A nanobody for a cupin domain from Sphaerotilaceae

An arginine sits in a loop of our target, just after two prolines and a histidine, its long, positively charged side chain a contrast to the compact rings before it. The target is a cupin domain-containing protein from Sphaerotilaceae, and the binder is a nanobody of 112 residues. Every structure and binding outcome here is computed, not measured.

Here is the target: MALPHARSGEVVDVQPLGARLASGKTAALFKSEDLELMRLVLPAGKALPPHRVPGEITIQCIEGALEVGVEDGSHVLRAGQLLYLRGGVTHGVRALQDCSALVTIALRKQPS

And here is the starting nanobody: EVQLVESGGGLVQAGGSLRLSCVASGIFDYGSSMAWYRQPPGNERDWVATIDRRGHDSADSVKGRFTVSRDNAKNTLYLQMNSLEPEDTATYYCWDMPGIIWGQGTLVTVSS

Folding the sequences together gives this model.
Amino acid sequence: MALPHARSGEVVDVQPLGARLASGKTAALFKSEDLELMRLVLPAGKALPPHRVPGEITIQCIEGALEVGVEDGSHVLRAGQLLYLRGGVTHGVRALQDCSALVTIALRKQPS
Amino acid sequence: EVQLVESGGGLVQAGGSLRLSCVASGIFDYGSSMAWYRQPPGNERDWVATIDRRGHDSADSVKGRFTVSRDNAKNTLYLQMNSLEPEDTATYYCWDMPGIIWGQGTLVTVSS
Repeated sequence: MALPHARSGEVVDVQPLGARLASGKTAALFKSEDLELMRLVLPAGKALPPHRVPGEITIQCIEGALEVGVEDGSHVLRAGQLLYLRGGVTHGVRALQDCSALVTIALRKQPS
Repeated sequence: EVQLVESGGGLVQAGGSLRLSCVASGIFDYGSSMAWYRQPPGNERDWVATIDRRGHDSADSVKGRFTVSRDNAKNTLYLQMNSLEPEDTATYYCWDMPGIIWGQGTLVTVSS
């Protein structure tokens, strides 16, 4: 099911899902020319395999806990904590608890 | 509700080429990023290439030989594989990052 994306100036509620977390789904909140924002919802034990994207990203934990793995180690994020990664950094994500996080992606221009 | 279906795999001699396709169907909240992964026999899935709305990147081991692209009108992701080597033998998967879903895979076997 496609959800409507927020428009410029529209308020997006990103508070913890709380009791609704178990039924929550990952979805984009808005997509602009240069940015994407999505809410990532992962049940405990679920993982995103190592990957990289061209642009810069931030991962901000809203509730629960997740681990972000990079080449030189890993970092646990809990509610209120945020991790920045420059473009092209290989990373993976694993939920330590049922969690949700905000992921912002800055889109990088590429040669056509 | 989103389904990803890979196709185009097969047996090919070293030095040959194949083009893989991944068709997205169902209710699709088209994400900024889609990716190809591969799983060599007896190994974990390895990242191959990522494409988003502004650009693409690929693993060093395939750079210059594999090209990722997509046709948004057809909801199709492609992987053009040239100069294939026996080490490229694997099951190839497409992956939709916002949806956190995988296709069923298509097998590529590169004979020496």

We number straight along each chain, with no antibody scheme. All changes are to the binder, and each variant is compared with the best design so far, the parent sequence.

We begin with I27M in CDR1 and I100T in CDR3. The starting nanobody has no reliable placement on the target, so neither isoleucine has a known partner. The predicted verdict is neutral. With a more flexible side chain at one position and a smaller, polar one at the other, the placement stays uncertain, and we keep the parent sequence.

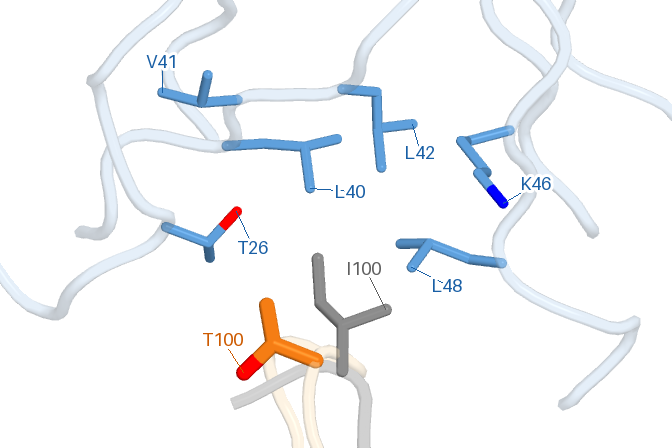
I100T beside target T26, L42 and L48, with the old side chain gray, the new one orange and the target's residues blue. These views use one predicted model apiece and draw its polar contacts as dashes; the text goes by what most predictions agree on, which may be fewer bonds.

Next come T50K in CDR2 and P98S in CDR3, again with no contacts to go on. Set against the parent sequence, this variant is inferior in predicted binding. It adds a charge and frees a stretch of backbone, but without a settled complex we cannot say which matters.

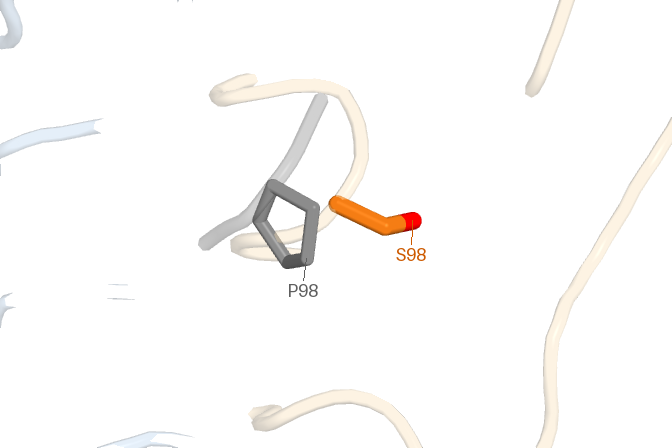
P98S, with the old binder laid onto the new pose and no target residue near enough to draw.

R53H replaces a CDR2 arginine whose partners are unknown. This change is expected to weaken the complex. Histidine is shorter and mostly uncharged, so reach or charge may count here, though no dependable contacts confirm it.

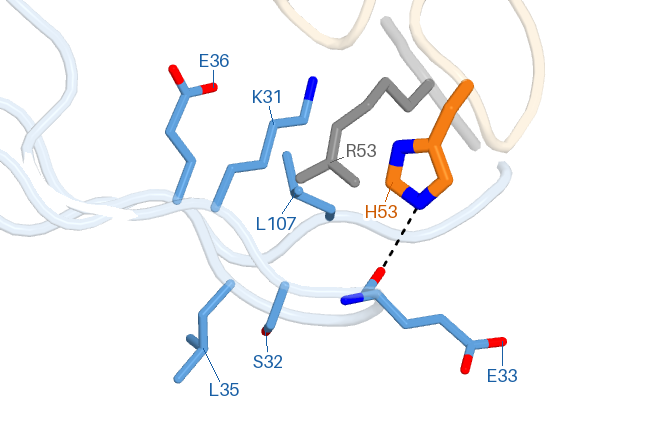
R53H among target K31, S32, L35, E36 and L107.

Now take D29N in CDR1 with R53Q, turning two charged residues, neither yet placed, into neutral amides. The verdict is a predicted loss. The variant finds no definite position, and the two effects cannot be separated.

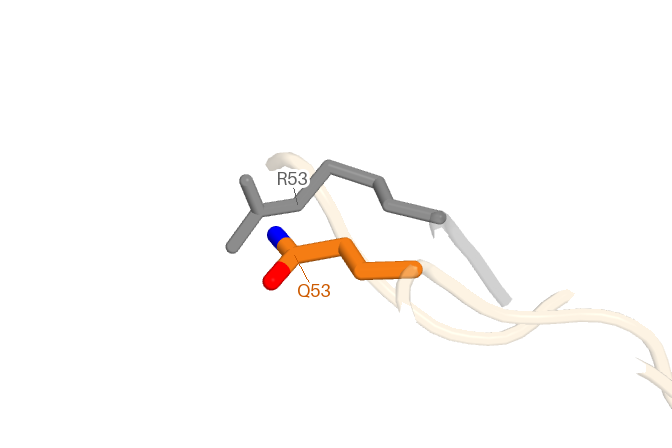
R53Q, with the old binder superposed on the new pose and no target residue within drawing range.

S32N enlarges a CDR1 serine while R54S shortens a CDR2 arginine, and neither original has an established contact. Modelled binding falls below that of the parent sequence. The docking remains unresolved and offers no explanation.

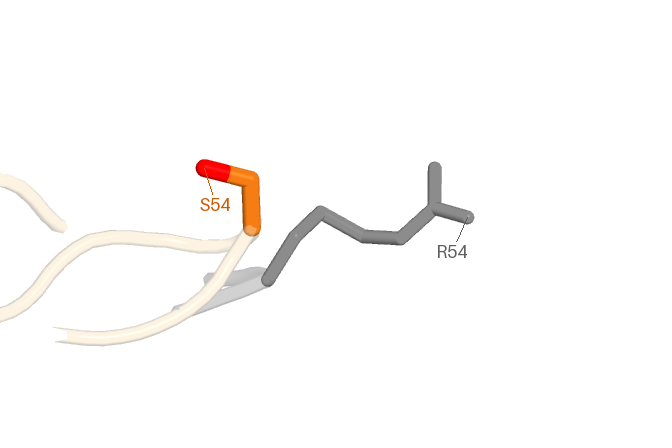
R54S, with the old binder overlaid on the new pose and no target residue close enough to show.

G31N gives a side chain to a CDR1 glycine with no assigned neighbor on the target. We expect a weaker complex from this one. Glycine allows backbone shapes that other residues adopt less readily, which could matter, but the pose is too uncertain to tell.

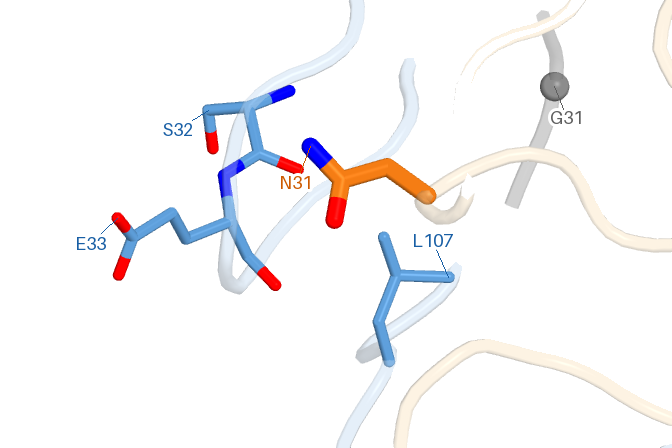
G31N near target S32, E33 and L107, with the old binder laid onto the new pose.

D29E lengthens the CDR1 acid, and A59G removes a methyl group in CDR2, both still without known partners. The computed verdict is a loss. No trustworthy complex emerges to explain it, and the starting nanobody remains the parent sequence.

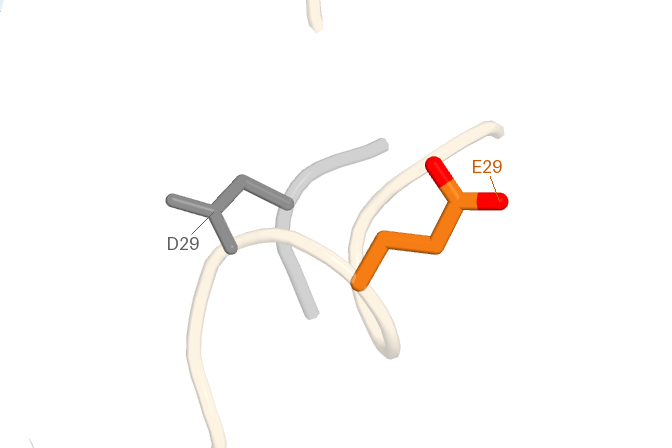
D29E, with the old binder superposed on the new pose and no target residue near enough to appear.

P98I puts a branched hydrophobic side chain in place of the CDR3 proline, which has no defined contact. Predicted binding is superior to that of the parent sequence. We now have a credible pose, in which I98 rests against target A27 and M38. Isoleucine probably covers this nonpolar strand surface in a way that neither proline nor serine can. We carry P98I forward.

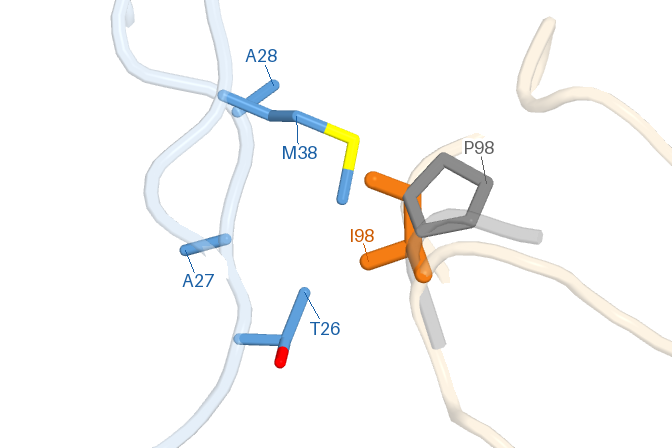
P98I with target T26, A27, A28 and M38.

In CDR1 we try D29F with Y30G. Binder D29 hydrogen bonds to target H5 and forms a salt bridge with target K31, while the backbone of binder Y30 hydrogen bonds to that same lysine. The pair is expected to weaken the complex greatly. The pose dissolves into uncertainty. Phenylalanine cannot replace the acid's polar bonds, and glycine may loosen the adjoining backbone, so either could be responsible. We discard both.

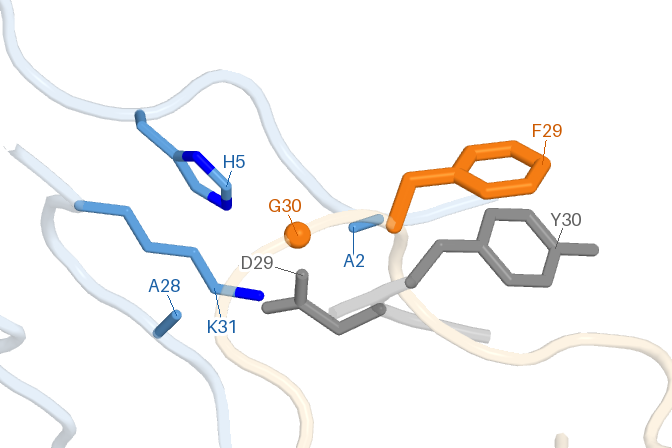
D29F and Y30G near target A2, H5, A28 and K31, with the variant laid onto the earlier design's pose.

Over in CDR2 are D57F and A59P. Binder D57 lies against target R52, our loop arginine, and forms a salt bridge with it, while binder A59 only grazes it. The verdict is a predicted loss, and the binder no longer settles in one place. Losing the charge partner of R52 is a plausible cause, although proline could also distort the loop.

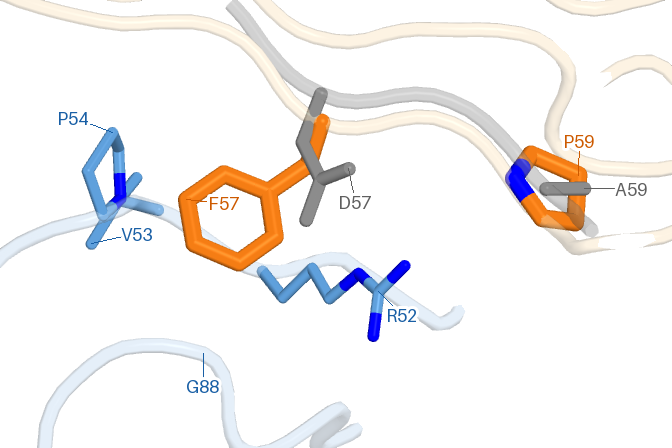
D57F and A59P beside target R52, V53, P54 and G88.

We return to G31N, this time with the binder's glycine just brushing target K31. Against the parent sequence, its computed binding is inferior. The placement becomes unreliable. Asparagine has now fared worse in two backgrounds, which suggests that this position has little room or needs glycine's flexibility.

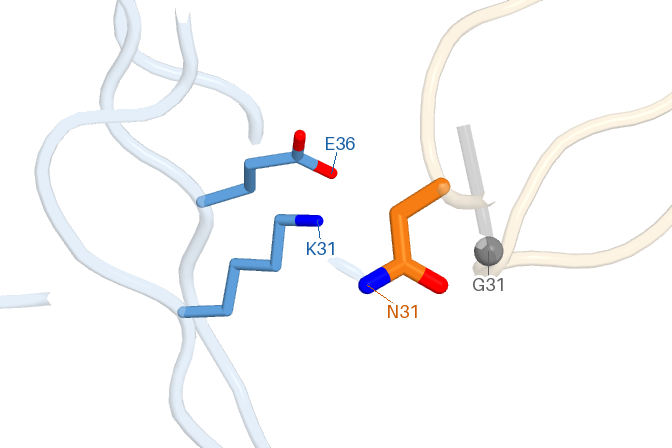
G31N with target K31 and E36.

M97Q changes a CDR3 methionine that nestles against target M38 and H51. This is expected to weaken the complex, and the variant has no dependable pose. Glutamine is about as long as methionine, but its amide needs hydrogen bond partners, so it probably suits this largely nonpolar spot less well.

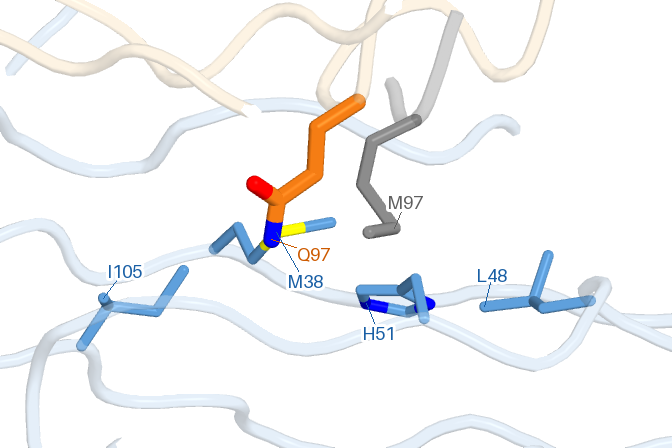
M97Q among target M38, L48, H51 and I105.

D57Y with M97L alters both the acid paired with target R52 and the methionine touching target M38 and H51. The modelled verdict is a loss, again without a clear pose. Leucine keeps its position hydrophobic whereas tyrosine gives up a salt bridge, so we might suspect D57Y, but this variant cannot separate them.

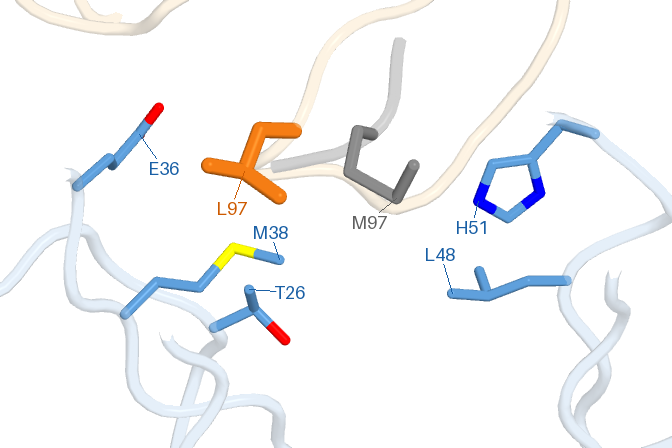
M97L near target T26, E36, M38, L48 and H51.

Now consider D29E with I100N. Binder D29 bonds to target H5 and K31, and binder I100 leans on target T26 and L48. Set against the parent sequence, predicted binding is far superior. N100 still touches target L48 and adds a hydrogen bond to the backbone of target A47, while E29 holds no consistent contact.

The interface shifts elsewhere too. Binder T50 gains a hydrogen bond to the backbone of target R52, and binder W95 meets target H51. Binder Y37 loses its bond to the backbone of target P49, and binder R54 leaves target R108. Asparagine may fix CDR3 in place through a directional bond that isoleucine's side chain cannot make, but neither change is tested alone. Both enter the parent sequence.

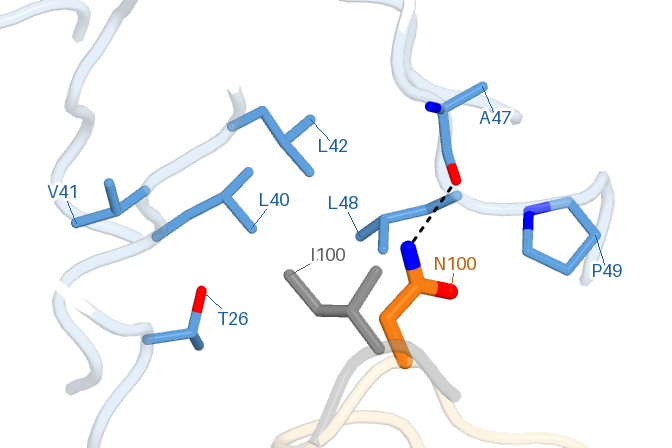
I100N with target T26, L42, A47, L48 and P49.

R53Q and D57N remove two charges from CDR2. Binder R53 lies along target K31 and L107, hydrogen bonds to the backbone of target S32 and L35, and forms a salt bridge with target E36. Binder D57 touches target P54 and pairs with target R52. We expect a much weaker complex here, and the pose is no longer credible. Amides can still hydrogen bond, so the likely trouble is the loss of charge and of arginine's reach, in shares we cannot assign. We keep the charged residues.

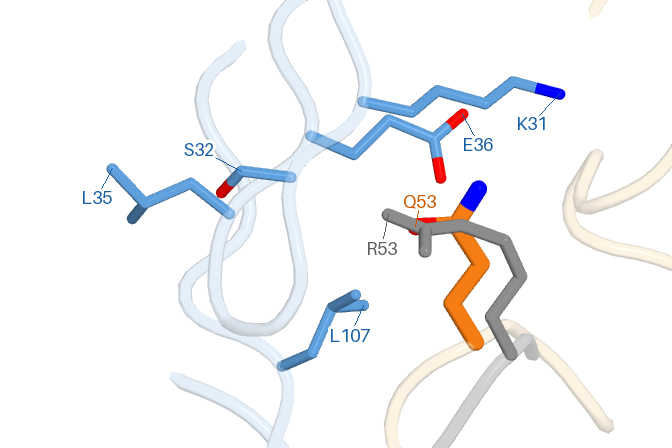
R53Q near target K31, S32, L35, E36 and L107, with the variant laid onto the earlier design's pose.

S58Y enlarges a CDR2 serine whose backbone hydrogen bonds to target R52. The predicted verdict is neutral. Y58 keeps that bond, as a backbone interaction readily allows. Binder T50 picks up contact with target V53, while binder D60 loses its salt bridge to target R52, and these may offset each other. The parent sequence stands.

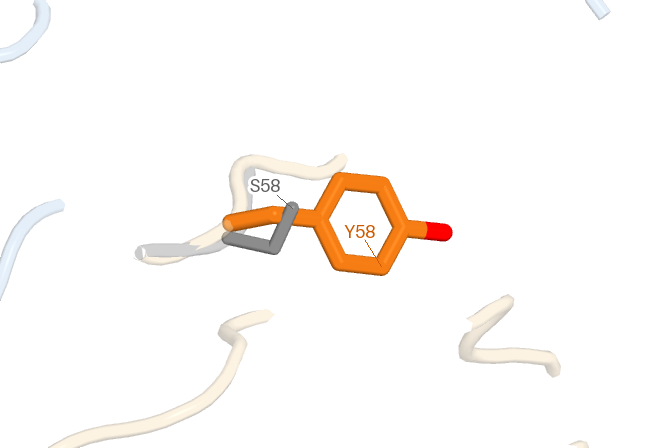
S58Y, with no target residue close enough to draw.

Take S33L in CDR1 with M97L in CDR3. Binder S33 has no regular partner, and binder M97 touches target M38 and H51. Computed binding proves superior to that of the parent sequence. L33 now lies against target H51 and V53, and L97 keeps target M38 while trading H51 for L48. The two leucines probably bury more nonpolar surface between them, though neither earns the credit alone. Leucine can evidently be accommodated at 97, which adds to our suspicion of D57Y earlier. We keep both changes.

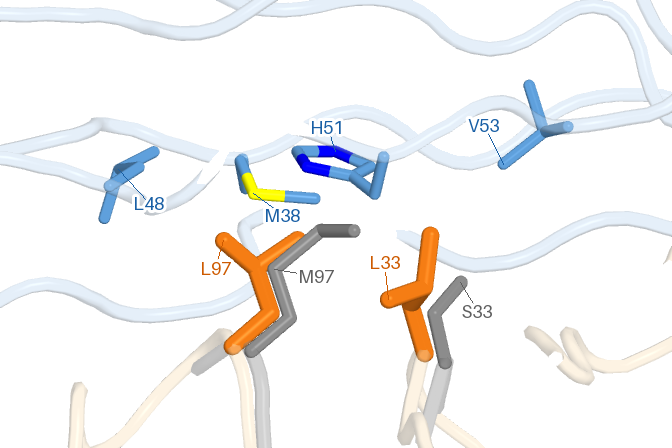
M97L and S33L with target M38, L48, H51 and V53.

That gives us the best design overall, carrying D29E, S33L, M97L, P98I and I100N. It is predicted to bind far better than the starting nanobody, with a well-defined modelled interface.

Here is its sequence: EVQLVESGGGLVQAGGSLRLSCVASGIFEYGSLMAWYRQPPGNERDWVATIDRRGHDSADSVKGRFTVSRDNAKNTLYLQMNSLEPEDTATYYCWDLIGNIWGQGTLVTVSS

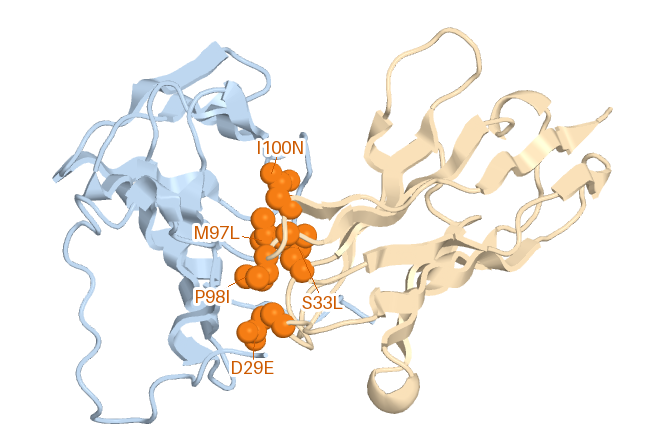
The whole final complex, with the target pale blue, the binder pale orange and the side chains that differ from the start as orange spheres.

So what does this target want? The predictions favor hydrophobic side chains at binder 97 and 98, over target A27, M38 and L48, with isoleucine at 98 the one gain traced to a single change. They favor leucine at binder 33 against target H51 and V53, and asparagine at binder 100 to bond with the backbone of target A47, each as part of a pair. Binder Y37, W47, W95 and W102 supply aromatic surface along the target stretch from L48 to R52.

Around that core, the predictions favor charged and polar partners. Target R52 pairs with binder D57 and D60, and hydrogen bonds with binder T50 and S58. Binder E29 reaches target H5 and K31 in the final model, although that contact comes and goes between designs. Binder R53 bonds to the backbone of target S32 and L35, while binder S32 bonds to target K31 and E36. The models argue against asparagine at binder 31, glutamine at 97 and replacing the arginine at 53, and, on the evidence of paired changes, against giving up the acids at 29 and 57.